The starting design was a helical minibinder of 82 residues, modelled with its first and fourth helices lying against a MarR family transcriptional regulator from Actinomycetes. Every structure and binding outcome here came from prediction rather than measurement.

Target sequence, possibly a single domain of the protein: MNAHDDGAPRQPFDALAILRDAGHPVDMLTERQRQVFAGLTRPEVELLNSIKSRLDAAADEVEGHDLKLV

Starting binder sequence: SSPEERAEAILFLVLMQFGAHLRDAGVMKDKDILKFAEEALETGKIAELGEKAIDKIPSPKKKRRNRKALQIVIDTYRKLFP

Predicted structure:
């Protein structure tokens, strides 16, 4: 069944945690921005992760795994 | 939050990710990443501001890689704000 907070599910979907895990610089965001990101949908989070992957691939075209961004 | 607020937040984070690559290339500090992202979002001059930062990179190979990354940011902007 669904939790009744509209973006705070009991399920593991936690947009900020997923973004942080993927290496997005979420800790540099303001609290208001973090609140916006906490409300992102799964497709929106997937879009951000896809864009980050593309940016990292461009930067890593030279071999040697880039110094992973935290 | 409105669709516009979400689009701006997404673009801001993408700009910060690009700024982190500029930092790794030696032309930006952590504090400058936020300023870059804020200015790019406020002015809309993503290509201009991005190329200005890239021009400071001494390595031609790193310049080329970061221009590819910049194009991804520009494409994202156009997708979010058609």
């Amino acid at each position: 069944m669904n939790a009744h907070d509209d973006g705070a599910p009991r399920q593991p979907f936690d947009a900020l945690a997923i973004l942080r895990d993927a290496g997005h610089p979420v800790d540099m965001l303001t609290e208001r921005q973090r609140q916006v990101f906490a409300g992102l949908t799964r497709p929106e989070v997937e879009l951000l992760n896809s864009i980050k992957s593309r940016l990292d691939a461009a930067a890593d075209e030279v071999e040697g795994h880039d110094l992973k961004l935290v | 939050s409105s669709p516009e607020e979400r689009a701006e937040a997404i673009l801001f984070l993408v700009l910060m990710q690009f700024g982190a690559h500029l930092r790794d290339a030696g032309v930006m500090k952590d504090k400058d990443i936020l300023k870059f992202a804020e200015e790019a979002l406020e002015t809309g001059k993503i290509a201009e501001l991005g190329e200005k930062a890239i021009d400071k990179i001494p390595s031609p190979k790193k310049k080329r890689r970061n221009r590819k990354a910049l194009q991804i940011v520009i494409d994202t902007y156009r997708k979010l704000f058609p």

Helix 1 supplied most of the interface. Its Ala9, Ile10, Phe12, Leu13, Val14 and Met16 covered a largely nonpolar target surface that included Pro25, Met28, Leu29, Phe37, Leu48 and Ile51. At one end, binder Arg6 formed a salt bridge with target Glu44, and at the other, binder His21 hydrogen-bonded to target Asp56. On helix 4, Arg65, Lys68, Ile72 and Thr76 followed the target from Glu61 back to Ile51. Each variant was built on the best design so far, called the template, and compared with it. All edits were to the binder.

His21Leu was computed to be about neutral, so the starting design remained the template. Histidine had touched target Leu55, Asp56 and Ala59. Leucine kept the nonpolar partners but lost Asp56 and its hydrogen bond, which suggests that the bond was worth little more than a nonpolar contact in the same place.

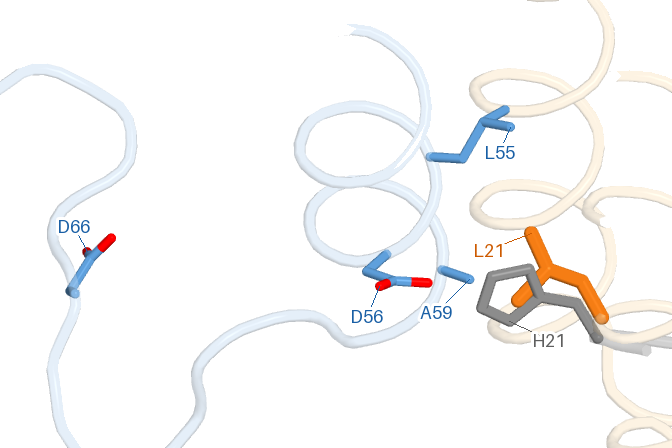
His21Leu, with the old side chain in gray, the new one in orange, and target residues including Leu55, Asp56 and Ala59 in blue. Throughout, dashed lines are the polar contacts of just the one model drawn; a bond that most other predictions lack is treated as absent in the text.

Leu13Phe and Asp30Thr, made together, were computed to be unfavorable. Leu13 sat among target His24, Pro25, Phe37 and Leu48, and the larger ring also reached Leu19, Val26 and Leu29. On helix 2, Thr30 settled against target Met28, while binder Thr76 lost target Ile51. The ring may have shifted how the binder sat, but neither edit was tested alone.

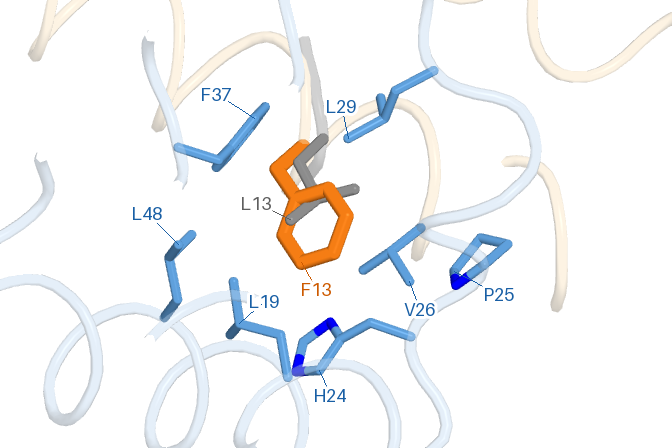
Leu13Phe among target Leu19, His24, Pro25, Val26, Leu29, Phe37 and Leu48.

On helix 4, Ile72Gln gave an unfavorable computed result. Isoleucine had rested against target Arg54 and Leu55, whereas glutamine kept only Arg54. Binder Arg65 also lost its hydrogen bond to the backbone of target Ala59, although binder Ala69 gained contact with that residue. A polar amide was probably a poor substitute for a branched hydrocarbon beside Leu55.

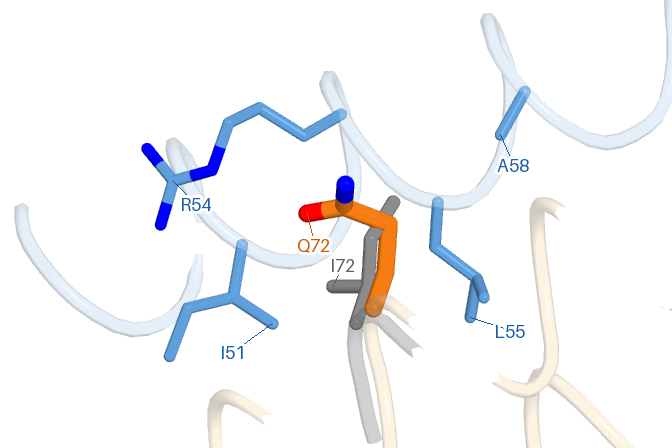
Ile72Gln beside target Ile51, Arg54, Leu55 and Ala58.

Ile10Arg was computed to be unfavorable. Arginine kept the contacts with target Glu44 and Leu48, added Leu40 and formed a salt bridge with Glu44. The likely cost was partly burying a charge among leucines, for a bridge to a glutamate that binder Arg6 already served.

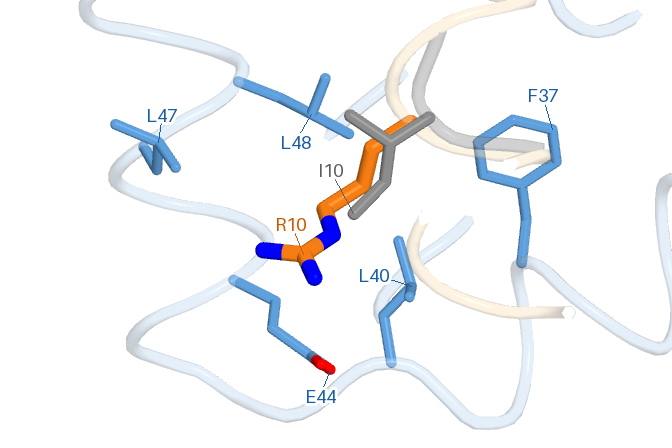
Ile10Arg with target Phe37, Leu40, Glu44, Leu47 and Leu48.

Val14Thr was computed to be favorable, and this variant became the template. Threonine has nearly the shape of valine, with a hydroxyl replacing a methyl group, and it leaned on target Ile51 as valine had. Binder Thr76 loosened its own contact with Ile51. These contacts do not explain the gain.

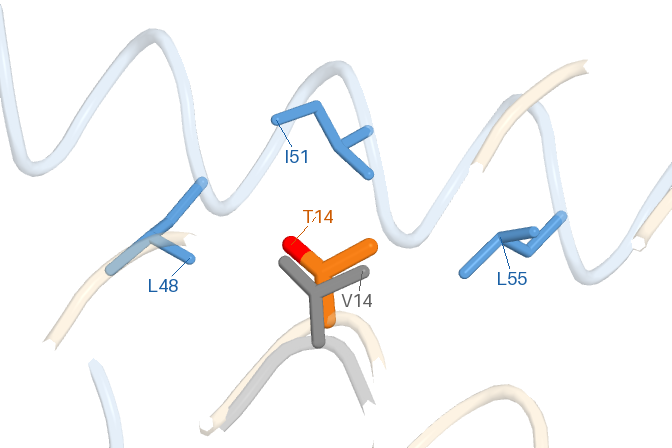
Val14Thr next to target Leu48, Ile51 and Leu55.

With Thr14 carried forward, Arg6Lys made little computed difference and was not kept. Lysine reproduced both the contact with target Leu40 and the salt bridge with Glu44. Either long, positively charged side chain seemed able to fill this role.

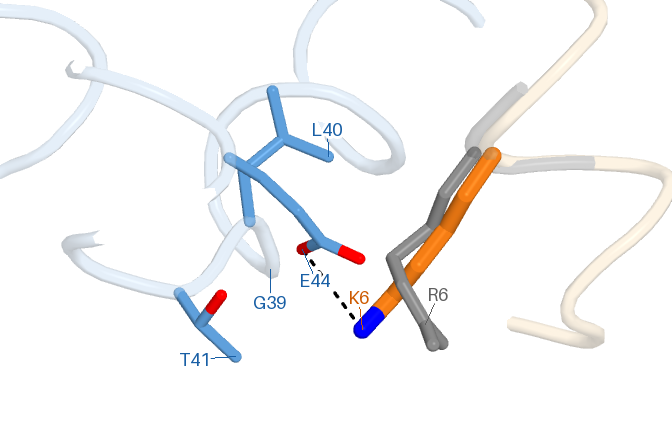
Arg6Lys near target Gly39, Leu40, Thr41 and Glu44.

The pairing of Glu8Lys and Ala69Lys was computed to be roughly neutral, leaving the template unchanged. Position 8 had no consistent partner on the target with either charge. Ala69 had only grazed the target, whereas Lys69 lay against Leu55 and hydrogen-bonded to its backbone. Elsewhere, binder Leu34 gained target Met28 and binder His21 lost target Ala59.

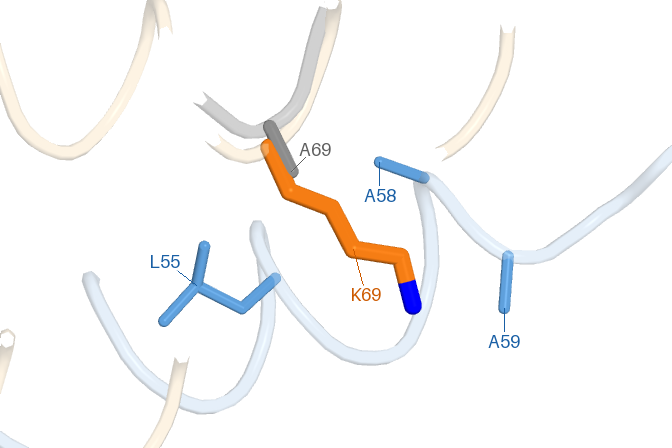
Ala69Lys facing target Leu55, Ala58 and Ala59.

Ala69Arg, on its own, came out about level with the template in the prediction and was set aside. Arginine also bonded to the backbone of target Leu55, and it touched Ala59. Binder Thr76 regained target Ile51, but His21 again lost its contact with Ala59. A long side chain at 69 may simply have taken over surface that His21 already covered.

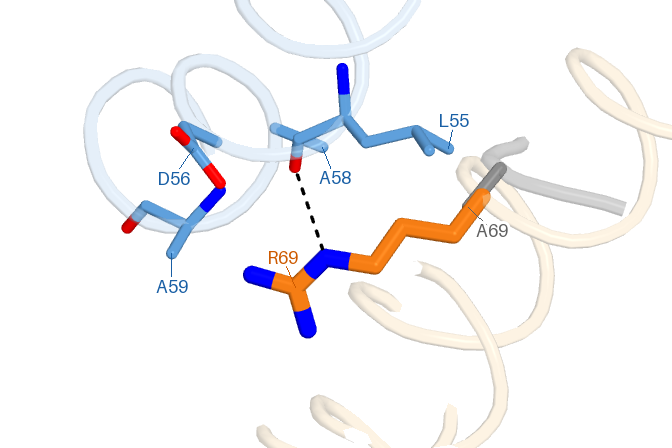
Ala69Arg alongside target Leu55, Asp56, Ala58 and Ala59.

Ile10Trp with Ile72Trp was computed to be strongly unfavorable. In the template, Ile10 met target Glu44, Leu47 and Leu48, and Ile72 met Arg54 and Leu55. The variant could not be placed reliably on the target, so its contacts were unknown. Bulky rings plausibly kept the helices from seating, though the pair did not show which mattered more.

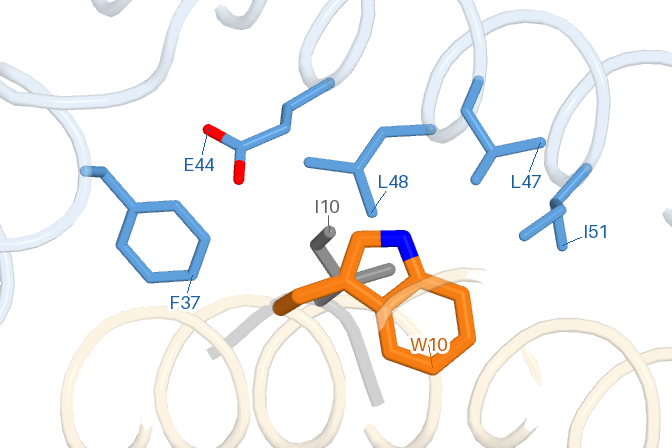
Ile10Trp with target Phe37, Glu44, Leu47, Leu48 and Ile51.

For Lys68Arg, the computed outcome was essentially unchanged, and lysine stayed. Its salt bridge with target Glu61 gave way to a hydrogen bond from arginine to the backbone of target Ala58. This edge of the interface appeared to accept either polar interaction.

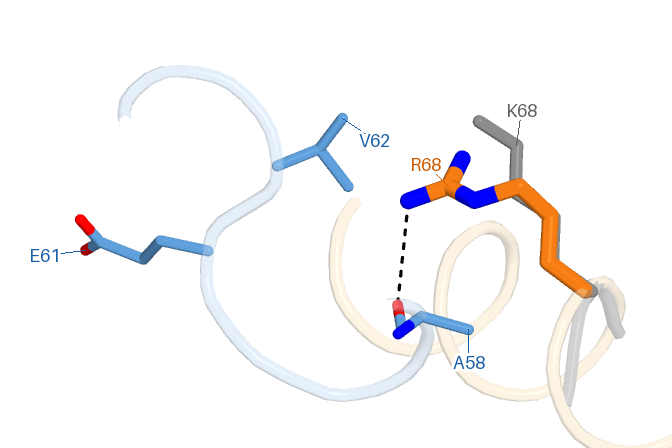
Lys68Arg near target Ala58, Glu61 and Val62.

Ile10Arg, now made on the Thr14 template, was computed to be strongly unfavorable. Arginine again reached target Leu40 and bridged to Glu44, but it gave up the Leu47 contact that isoleucine made in this template. Binder Phe12 picked up target Gln33. Losses on both templates supported the inference that a salt bridge could not make up for a nonpolar fit here.

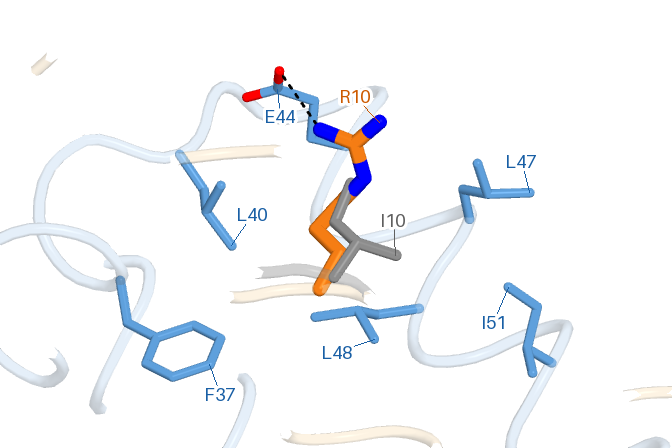
Ile10Arg among target Phe37, Leu40, Glu44, Leu47, Leu48 and Ile51.

A variant combining Ile10Val and Ile72Tyr was computed to be unfavorable by a large margin. The shorter valine held target Leu47 and Leu48 but lost Glu44, while tyrosine added target Ile51 to Arg54 and Leu55. Too little bulk at 10, too much at 72, or both could have been responsible.

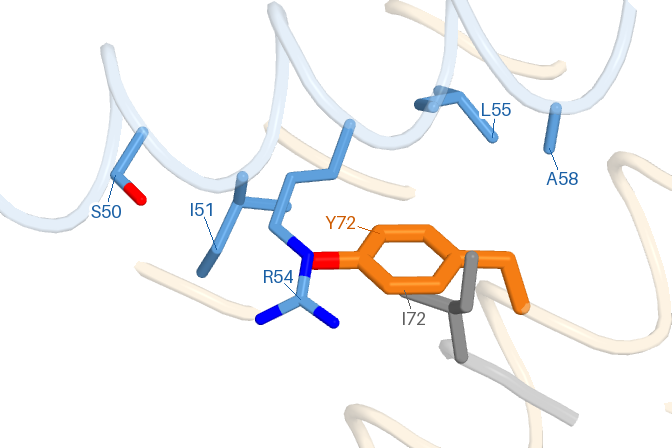
Ile72Tyr beside target Ser50, Ile51, Arg54, Leu55 and Ala58.

Together, Ala9Leu and Thr76Ile were computed to be unfavorable. Leu9 extended from target Phe37 to Val36, and Ile76 pressed against target Ile51, which threonine had only brushed. Both edits added nonpolar contact, so the contacts alone do not account for the loss. One of the larger side chains may have crowded a close fit.

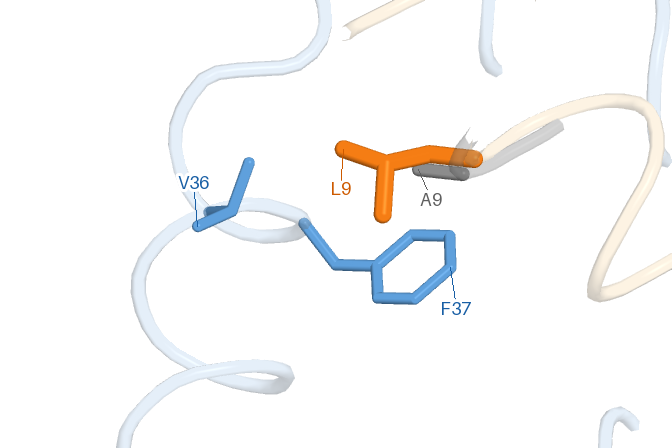
Ala9Leu against target Val36 and Phe37.

Asp30Trp had no appreciable computed effect and was not adopted. Aspartate had skimmed target Met28, and tryptophan lay against Pro25 instead. A large ring reaching over from helix 2 seemed to offer little at this fringe of the site.

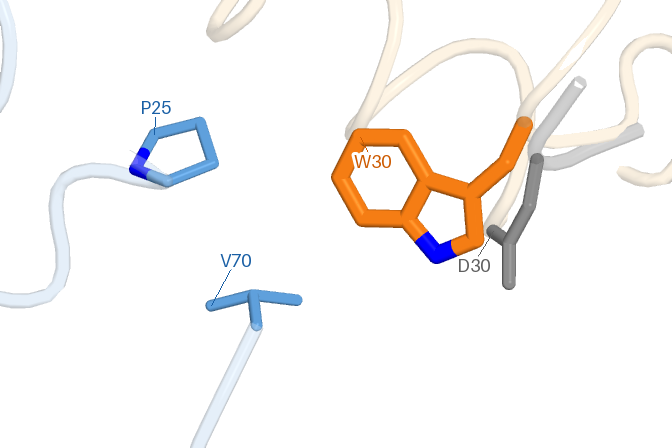
Asp30Trp with target Pro25 and Val70.

Gln17Asn and Lys79Met, made together, were computed to be favorable, and both entered the template. Gln17 had been touching target Pro25 and Lys52. The shorter asparagine kept Lys52, let go of Pro25 and hydrogen-bonded to target His24. Lys79 had made no lasting contact, whereas methionine reached target Leu47. A better-placed amide and a flexible nonpolar partner for leucine are both plausible gains, but their shares could not be separated.

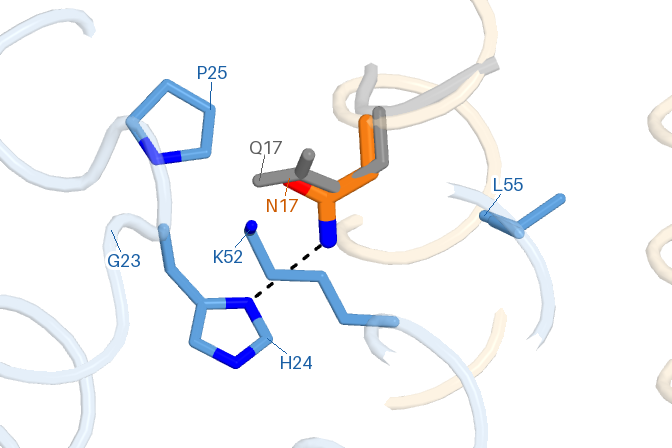
Gln17Asn among target Gly23, His24, Pro25, Lys52 and Leu55.

On that template, Met16Ile was computed to be about neutral, and methionine was retained. Methionine had spread across target Pro25, Met28 and Leu29, all of which the shorter, branched isoleucine only just reached. Close contact from this position apparently mattered less than the structure suggested.

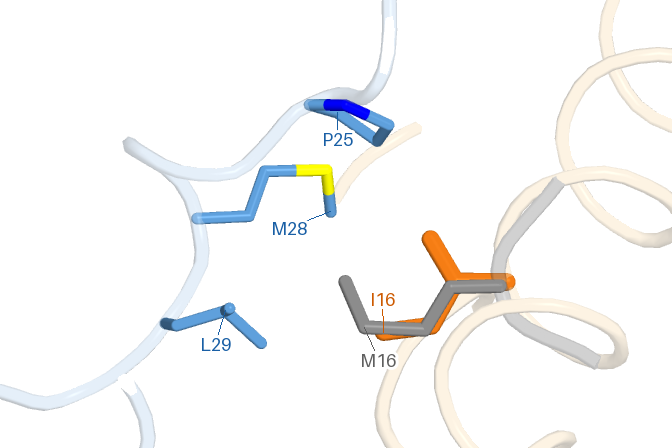
Met16Ile facing target Pro25, Met28 and Leu29.

The best design overall carried Val14Thr, Gln17Asn and Lys79Met. It was computed to be far more favorable than the start, and its interface was predicted with confidence.

Final binder sequence: SSPEERAEAILFLTLMNFGAHLRDAGVMKDKDILKFAEEALETGKIAELGEKAIDKIPSPKKKRRNRKALQIVIDTYRMLFP

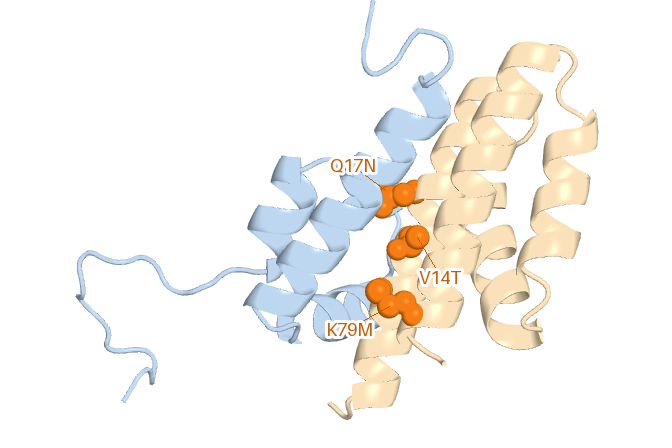
The final complex, with the target in pale blue, the binder in pale orange, and the changed side chains Thr14, Asn17 and Met79 as orange spheres.

Against this target, the predictions favored a nonpolar binder face built from small and medium side chains. On helix 1, that meant Ala9 against target Phe37, Ile10 against Leu48, and Leu13 between Pro25, Phe37 and Leu48. On helix 4, it meant Ile72 against target Arg54 and Leu55, with Thr76 beside Ile51. Edits made alone supported both isoleucines, as well as threonine over valine at 14. Asn17, bonded to target His24, and Met79, against target Leu47, were favored as a pair.

The predictions were more permissive around the rim. Arginine or lysine at binder position 6 could pair with target Glu44, and the alternatives tried at 16, 21, 68 and 69, like tryptophan at 30, changed little. They argued against arginine at 10 and glutamine at 72, and, with less certainty about the individual edit, against combinations that added bulk at 9, 10, 13, 72 or 76. Extra contacts alone were a poor guide to better predicted binding.